# Designing a minibinder for an Agromyces F420-dependent oxidoreductase

The target is a TIGR03667 family PPOX class F420-dependent oxidoreductase from Agromyces.

Target sequence: MTDELRLSDRVRERLAREETIWLTTVNRHGTPVPTPVWFVWSDGELMLLSKPDTPKLANLARNPRTALHFNTDAEGDDVAVFTGSARIGEIGDAPEWTAYAVKYAAAIVRIGYTAERYIAEYSVPVRVEVERVRAW

Starting binder: SLSRSERIKQAFVDEFASLSEQELSAVLKRWMETGALDKEAVLNAKSDEEAFDLVMQVLKNVFGIEVEDLPEETVEKIRNFVANRN

Folding the sequences together gives this model.
């Protein structure tokens, strides 16, 4: 059996178009902590950008196991849940940061930033290698 | 050598230059959907040049990119998008 990730067209569309996904990390007390993040998807991985020294980075450094999920519709349908492992990198090794800023151009301006200023401050890439997807 | 700011701008230029016409069109359509690019202003523009200038204003304001920074092929893809905007 291959271990390649199988994605429906619906899930592919959501990864391309959805702006917010919930990232769940595990804190030092073993508590799962969900937080909404911006992200880009490429080749089986989600990449997000963080400010340095945030709780999600500390949690992932301690325990790289993570889950991500999109909101469902009002009936609890249109489910997409992703599990995998995170790695914390450096911006020079994360070329997707340009695609990230292009995707979020409107939101970056709305919060009072240029793309350059945003990337300079949200300078810590986190890559999640997705191992499983559950969707319906 | 280039400053950090110049390297970041160049990385954005390279990103836009790498996009196919279809991919660039999708980016510009998404910008209209999300409000980065004023959809009504683009669609109601009096000329292709006016619409083109609206797109370039976003590239300048968000990414620091002037039209002279882009390869001719990328500029042409933007012009094709605005020419077919209806």
């Amino acid at each position: 059996m291959t271990d390649e990730l199988r994605l429906s067209d619906r899930v592919r569309e959501r990864l391309a178009r959805e702006e917010t996904i919930w990232l769940t990390t595990v804190n030092r007390h073993g508590t799962p902590v969900p937080t909404p993040v911006w992200f880009v998807w490429s080749d089986g991985e989600l990449m997000l950008l963080s400010k340095p020294d945030t709780p999600k980075l500390a949690n992932l450094a301690r325990n790289p196991r993570t889950a991500l999920h999109f909101n469902t519709d009002a009936e609890g349908d249109d489910v997409a849940v992703f599990t995998g492992s995170a790695r914390i990198g450096e911006i020079g090794d994360a070329p997707e940061w340009t695609a990230y800023a292009v995707k979020y151009a409107a939101a970056i301006v709305r919060i009072g930033y240029t793309a350059e200023r945003y990337i300079a401050e949200y300078s810590v890439p986190v890559r999640v290698e997705v191992e499983r997807v559950r969707a319906w | 050598s280039l400053s950090r700011s110049e390297r970041i701008k160049q990385a954005f230029v390279d990103e836009f230059a790498s996009l196919s016409e279809q991919e660039l069109s999708a980016v510009l359509k998404r910008w209209m959907e999300t409000g980065a690019l004023d959809k009504e202003a683009v669609l109601n523009a009096k000329s292709d040049e006016e619409a083109f200038d609206l797109v370039m204003q976003v590239l300048k304001n968000v990414f620091g990119i002037e039209v002279e920074d882009l390869p001719e092929e990328t500029v042409e893809k933007i012009r094709n998008f605005v020419a077919n905007r209806n």

Every structure here is modelled, and every binding outcome is a prediction from those models, not a measurement.

## Candidate 1

The substitutions are p.Ser5His + p.Val27Trp. Binder Ser5 hydrogen-bonds to target Glu116, and Val27 rests on target Val102.

Computationally, this binder compares very unfavorably with the running best, the starting design. No reliable pose emerges, so crowding by the larger side chains is only a guess.

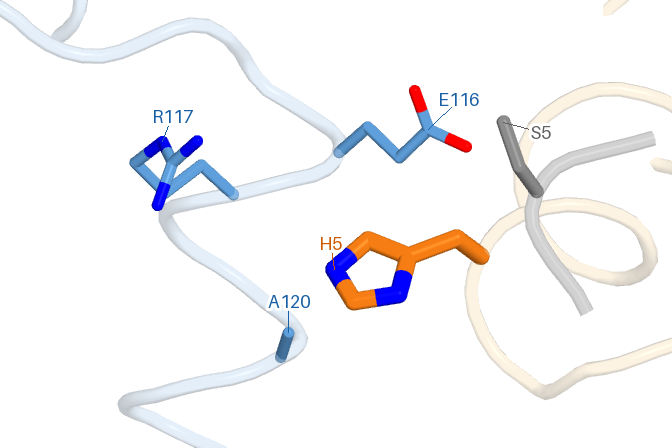
p.Ser5His near target Glu116, Arg117 and Ala120, with the old side chain gray, the new one orange and target residues blue. In every panel, a dashed line is a polar contact in that particular model; the text goes by what most predictions agree on, which may be fewer bonds.

## Candidate 2

Next is p.Ser5Asn + p.Ile8Phe + p.Phe12Leu + p.Phe63Trp. Binder Ser5 and Ile8 meet target Glu116, with Ile8 also on Trp97. Phe12 covers the target's Trp97, Thr98, Ala101 and Ala115, and Phe63 its Ala101, Val102, Ala105 and Ala115.

Once these are made, the binder is predicted to grip far more loosely than the running best. Its placement is uncertain. Resizing both phenylalanines may spoil their fit on a shared hydrophobic patch.

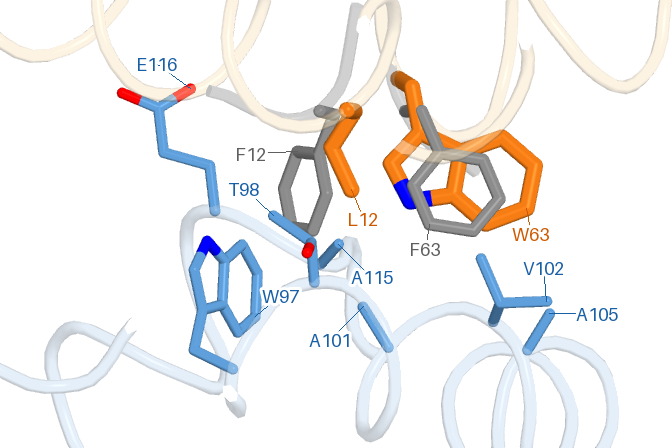
p.Phe12Leu + p.Phe63Trp with target Trp97, Ala101, Val102 and Ala115.

## Candidate 3

In p.Phe16Asn + p.Glu33Arg + p.Gly35Asn + p.Ala36Pro, binder Phe16 starts on target Val102 and Glu33 in a salt bridge with target Arg17. In the loop, Gly35 grazes the target's Ala106, and Ala36 lies against Ala105 and Ala106.

The set appears severely detrimental to predicted binding, and yields no dependable pose. Charge repulsion from target Arg17, lost hydrophobic packing and a strained loop are all plausible.

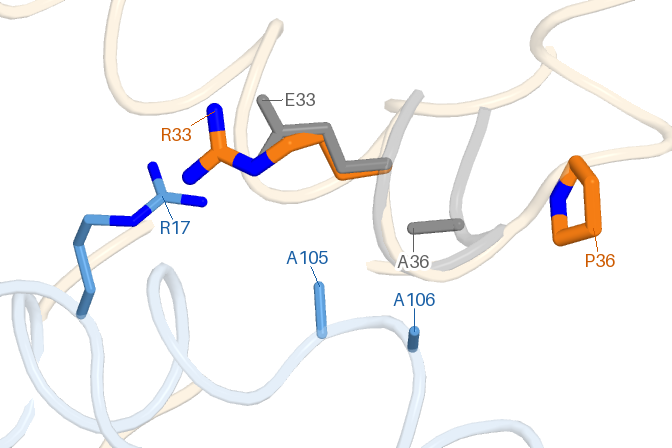
p.Ala36Pro + p.Glu33Arg, laid onto the earlier pose, with target Arg17, Ala105 and Ala106.

## Candidate 4

This one carries p.Ile8Trp + p.Phe12Gln + p.Arg30Asn + p.Phe63Tyr. Binder Ile8, Phe12 and Phe63 cover the target patch around Trp97, Ala101 and Ala115. Arg30 bonds to the backbone of target Arg17, close to its like charge, and pairs with target Glu19.

What this produces in the model is much weaker binding, with no trustworthy pose. Polar groups at 12 and 63 may suit the nonpolar patch poorly.

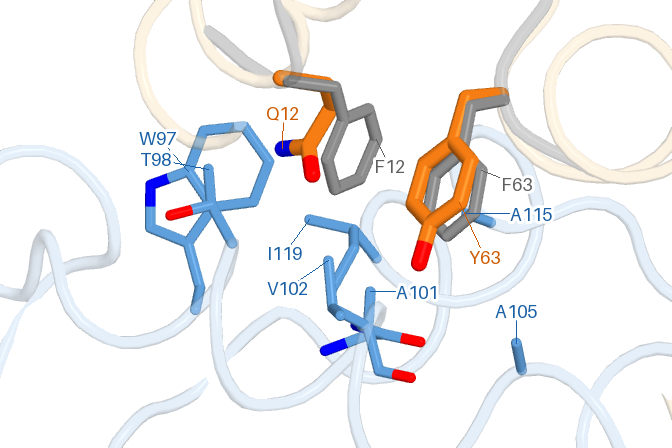
p.Phe63Tyr + p.Phe12Gln, laid onto the earlier pose, with target Trp97, Ala101, Val102 and Ala115.

## Candidate 5

Here we have p.Ile8Tyr + p.Glu15Tyr + p.Thr34Asp + p.Val62Leu. Binder Ile8 touches target Trp97 and Glu116, while Glu15 bonds to target Thr98 and touches Ala99. Thr34 brushes the target's Glu19 and Ala106, and Val62 packs against its Ala105 and Val109, with a backbone hydrogen bond to Ala115.

The mutant should bind more avidly, by prediction, and becomes the running best, carrying all four substitutions forward. Tyr8 keeps the old partners, Tyr15 gives up the hydrogen bond but reaches target Val102, and Asp34 settles on Ala106. Leu62 adds the target's Ile108, Thr114 and Ala115, though Phe63 leaves Ala101. Broader packing probably helps, but no substitution is isolated.

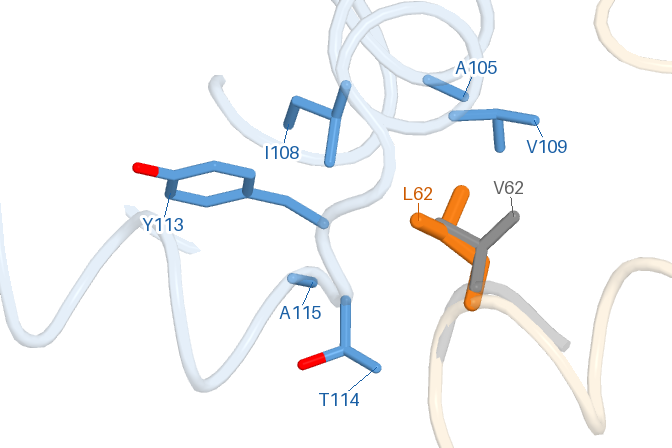
p.Val62Leu with target Ala105, Ile108, Val109, Thr114 and Ala115.

## Candidate 6

The pair is p.Ser5Tyr + p.Trp31Tyr. Binder Ser5 bonds to target Glu116. Trp31 bonds to the backbone of target Val102 and packs against Val102 and Ala105.

Computationally, this binder compares unfavorably with the running best. Tyr31 holds Val102 but not Ala105, and Tyr5 moves to target Ala115. The pose shifts: binder Arg4 and Arg7 gain salt bridges to Glu116, while Ala11, Phe12 and Ala36 lose packing. The charge pairs apparently do not compensate.

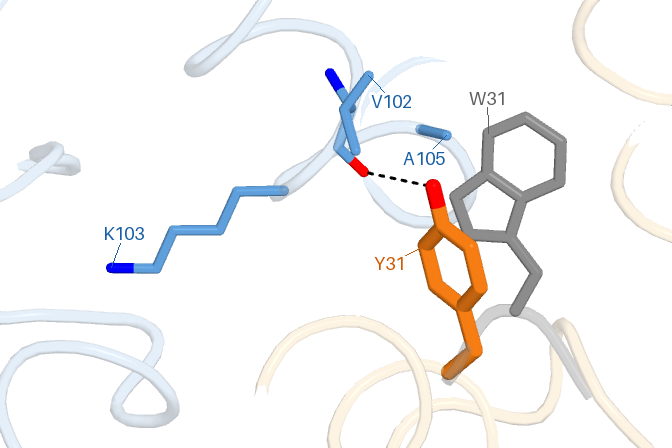
p.Trp31Tyr with target Val102, Lys103 and Ala105.

## Candidate 7

Now take p.Ser5Tyr + p.Tyr8Gly + p.Arg30Tyr + p.Phe63Tyr. Binder Ser5 meets target Glu116, and Tyr8 both Glu116 and Trp97. Arg30 bonds to the target backbone at Ala16 and Arg17, and Phe63 sits on its Val102 and Ala115.

With these in place, the predicted grip is looser than that of the running best. Positions 5 and 8 lose steady contact, and Tyr30 lies against target Arg17 and Lys103. Tyr63 swaps packing for a bond to the target's Ala101 backbone, and Leu62 leaves Ala105, Ile108 and Val109. Phe12 gains target Val102, but the net loss of packing likely dominates.

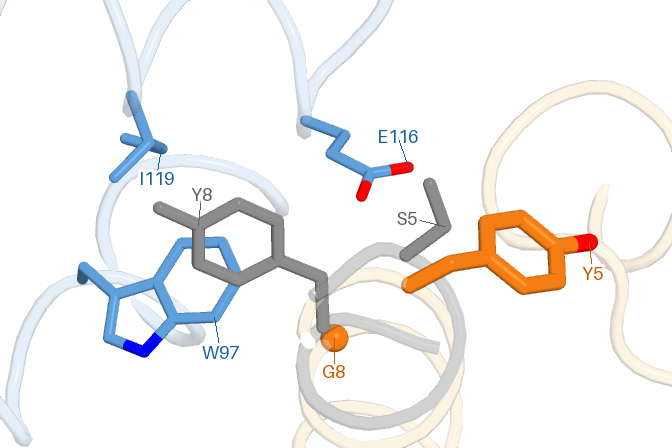
p.Ser5Tyr + p.Tyr8Gly with target Trp97, Glu116 and Ile119.

## Candidate 8

The substitutions are p.Arg4Glu + p.Tyr15Phe. Binder Arg4 only skims target Glu116, and Tyr15 lies across target Thr98, Ala99 and Val102.

The pair appears beneficial to predicted binding, and both enter the running best. Each position keeps the same partners, so the contacts do not explain the gain. They do suggest that the ring at 15 can pack without a hydroxyl.

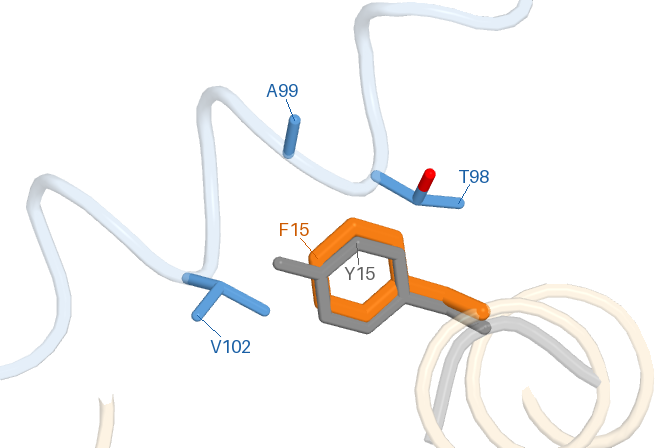
p.Tyr15Phe with target Thr98, Ala99 and Val102.

## Candidate 9

In p.Arg30Trp + p.Asp34Glu, binder Arg30 starts against target Arg17, bonded to its backbone, and Asp34 against target Ala106.

The computed result is weaker binding than the running best. Trp30 still touches Arg17 but bonds to the target's Lys103 backbone instead. Glu34 leaves Ala106 and approaches target Glu19, where like charges may repel.

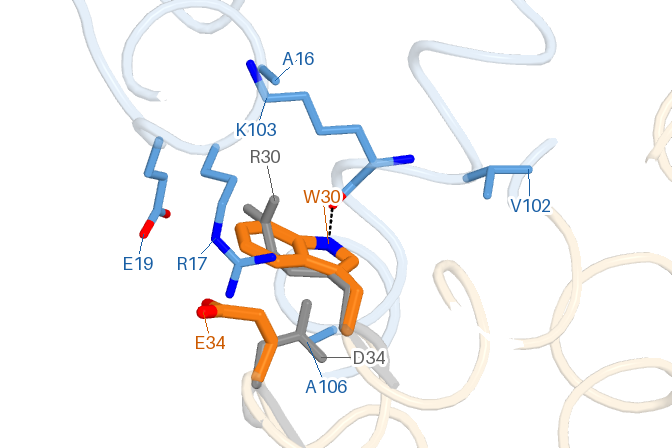
p.Arg30Trp + p.Asp34Glu with target Arg17, Glu19, Lys103 and Ala106.

## Candidate 10

Next is p.Phe15Tyr + p.Leu62Val. Binder Phe15 covers target Thr98, Ala99 and Val102. Leu62 touches the target's Ala105, Ile108, Val109, Thr114 and Ala115.

This mutant is expected to bind more avidly, and takes over as the running best with both substitutions. Tyr15 keeps the same partners. Val62 packs only against Ala105 and Val109 and retains the backbone bond to Ala115, while Phe63 regains target Ala101 and Ala105. The smaller neighbor may let that ring seat better, though the tyrosine could also contribute.

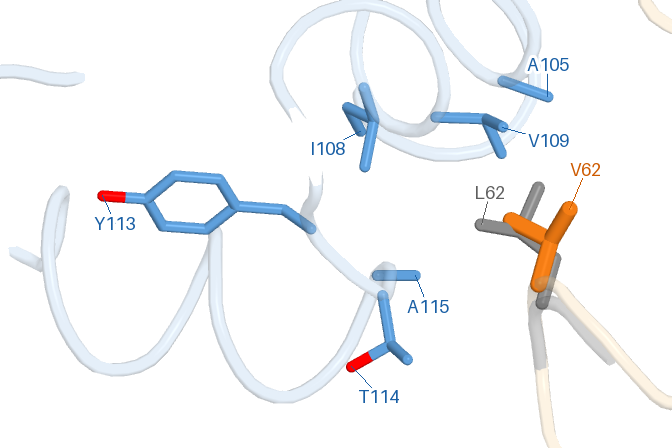
p.Leu62Val with target Ala105, Ile108, Val109, Thr114 and Ala115.

## Candidate 11

This one carries p.Tyr8Glu + p.Phe16Val + p.Glu33Leu + p.Phe63Glu. Binder Tyr8 touches target Trp97, Glu116 and Ile119, and Glu33 pairs with target Arg17. Phe16 and Phe63 share the target's Val102, with Phe63 also on Ala101, Ala105 and Ala115.

Computationally, it fares far worse than the running best and finds no convincing pose. Burying a carboxylate at 63, placing another near Glu116 and removing the salt bridge could each be costly.

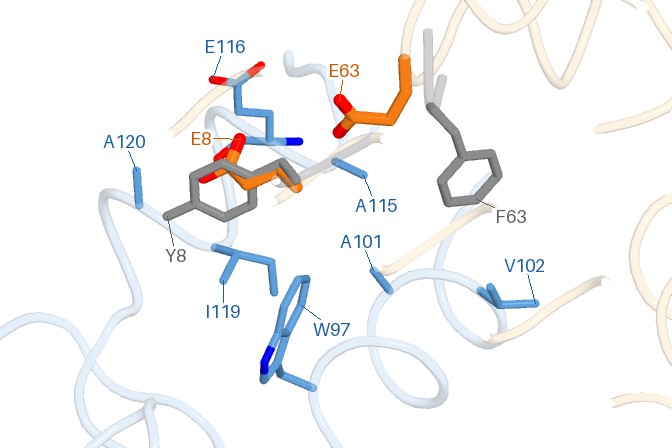
p.Tyr8Glu + p.Phe63Glu, laid onto the earlier pose, with target Trp97, Val102, Ala115 and Glu116.

## Candidate 12

The pair is p.Phe16Met + p.Trp31Tyr. Binder Phe16 and Trp31 both press on target Val102, and Trp31 also bonds to its backbone and touches Ala105.

Once both are made, the modelled grip is far looser than that of the running best. Tyr31 preserves those contacts, but Met16 hardly reaches Val102, and Arg30 stops packing against target Arg17. Val102 may need large rings around it, though these modest changes only partly explain the drop.

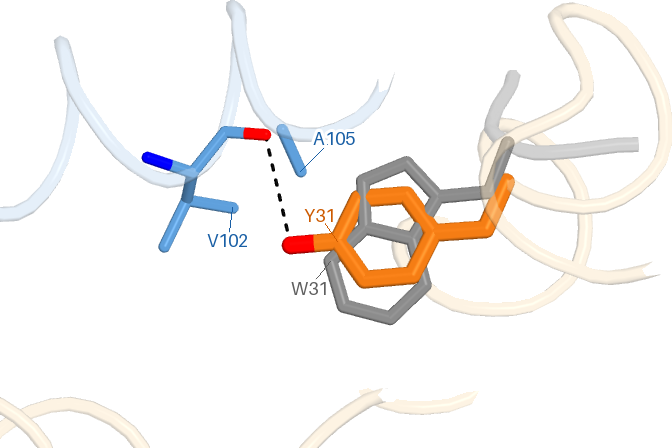
p.Trp31Tyr with target Val102 and Ala105.

## Candidate 13

Here we have p.Tyr8Arg + p.Arg30Asp. Binder Tyr8 lies on target Trp97, Glu116 and Ile119, and Arg30 packs and bonds with target Arg17.

The pair appears strongly detrimental to predicted binding. Arg8 forms a salt bridge with Glu116, and Asp30 one with Arg17. However, position 8 loses Ile119, and binder Ser5, Glu33 and Asp34 lose their respective holds on target Glu116, Arg17 and Ala106. The new charges seem to displace existing interactions.

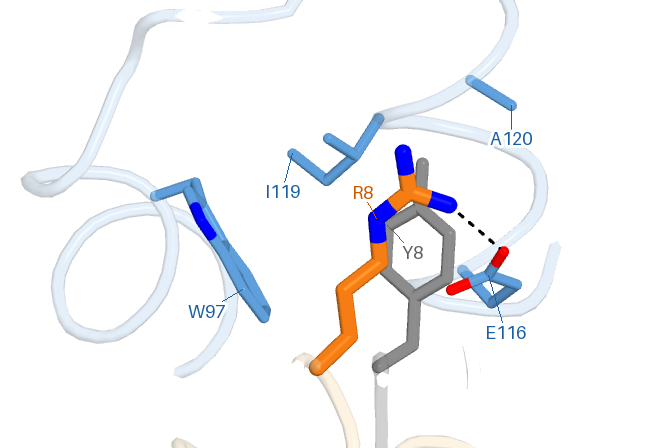
p.Tyr8Arg with target Trp97, Glu116 and Ile119.

## Candidate 14

In p.Tyr15Lys + p.Phe63Leu, binder Tyr15 starts across target Thr98, Ala99 and Val102, and Phe63 across target Ala101, Val102, Ala105 and Ala115.

What this produces is much weaker predicted binding than the running best. Lys15 retains only Thr98, and Leu63 just grazes Ala115. Both abandon Val102, suggesting that this surface needs the breadth of a ring.

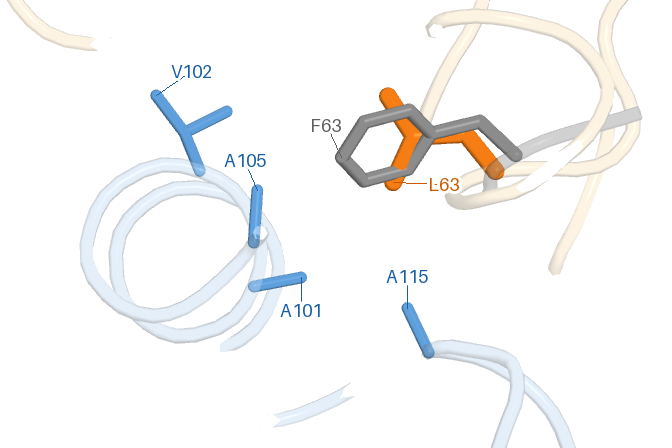
p.Phe63Leu with target Ala101, Val102, Ala105 and Ala115.

## Candidate 15

Now take p.Phe12His + p.Asp34Glu. Binder Phe12 spans target Trp97, Thr98, Ala101 and Ala115, and Asp34 touches target Ala106.

The mutant should bind less avidly than the running best, according to the model. His12 gains a bond to the Thr98 backbone but loses both alanines, and Glu34 makes only glancing contacts. Binder Val62 and Phe63 also lose packing, so Phe12 may help position them.

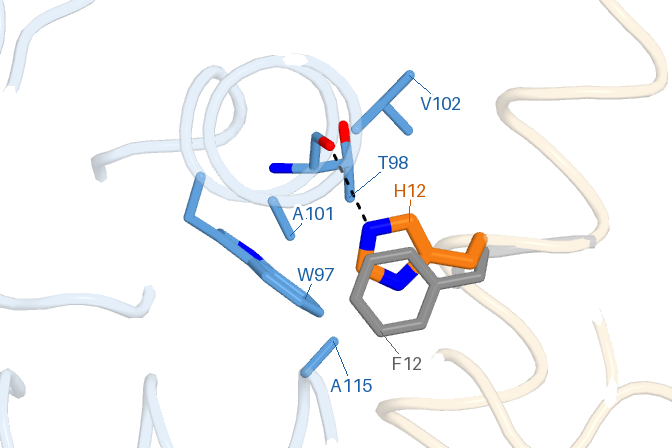
p.Phe12His with target Trp97, Thr98, Ala101 and Ala115.

## Candidate 16

The substitutions are p.Phe12Met + p.Arg30Leu. Binder Phe12 bridges target Trp97 and Thr98 to Ala101 and Ala115, while Arg30 holds target Arg17.

Computationally, this binder compares unfavorably with the running best. Met12 misses both alanines, Leu30 merely brushes target Val102 and Lys103, and Phe63 loses target Ala105. Hydrophobicity without the right shape seems insufficient.

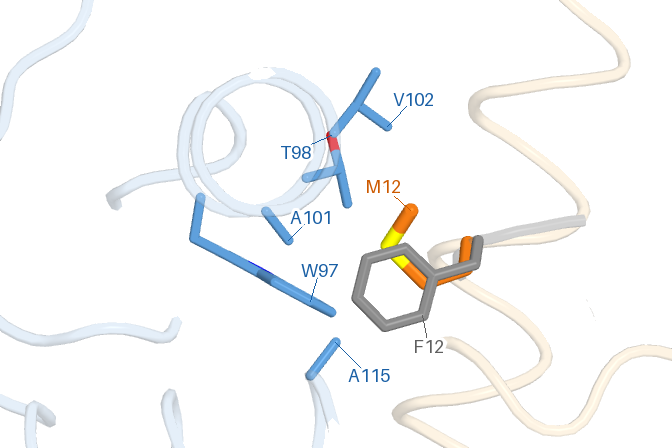
p.Phe12Met with target Trp97, Thr98, Ala101 and Ala115.

## Candidate 17

The pair is p.Phe12Thr + p.Val27Met. Binder Phe12 covers target Trp97, Thr98, Ala101 and Ala115, and Val27 touches target Val102.

Once these are made, the predicted grip is far looser than that of the running best. Met27 keeps Val102, but Thr12 reaches only Thr98. Binder Val62 loses target Val109, and Phe63 loses Ala105. A gap left by the ring is the likelier cause, though it is not isolated.

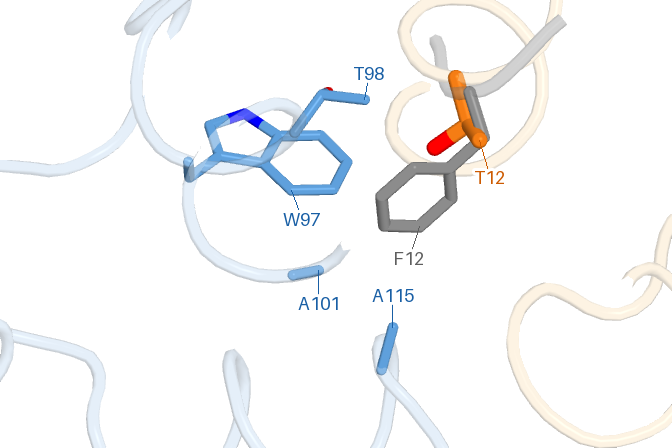
p.Phe12Thr with target Trp97, Thr98, Ala101 and Ala115.

## The best design and what this target wants

Candidate 10 is the best overall. It carries p.Arg4Glu + p.Ile8Tyr + p.Glu15Tyr + p.Thr34Asp relative to the start, and is predicted to bind far better, with a confidently modelled interface.

Final binder: SLSESERYKQAFVDYFASLSEQELSAVLKRWMEDGALDKEAVLNAKSDEEAFDLVMQVLKNVFGIEVEDLPEETVEKIRNFVANRN

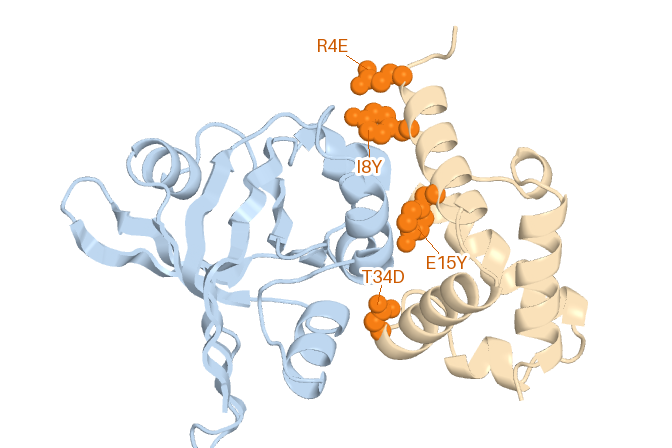
The final complex, with the target pale blue, the binder pale orange and side chains that differ from the start as orange spheres.

Substitutions always came in groups, so the evidence for any one position is indirect. The predictions favor aromatic cover over the target helices from Trp97 to Ile119. Binder Phe12 and Phe63 share target Ala101 and Ala115, Phe16 and Trp31 meet Val102, and Tyr8 lies on Trp97 and Ile119. Either tyrosine or phenylalanine at 15 spans target Thr98, Ala99 and Val102.

Around those rings, they favor compact binder residues: Val27, Ala36 and Val62, whose backbone bonds to target Ala115. At the edges, they favor Ser5 toward target Glu116, Arg30 and Glu33 toward Arg17, and Asp34 against Ala106.

They disfavor shrinking the central rings, putting polar groups at 12 or 63, and trading packing for new salt bridges.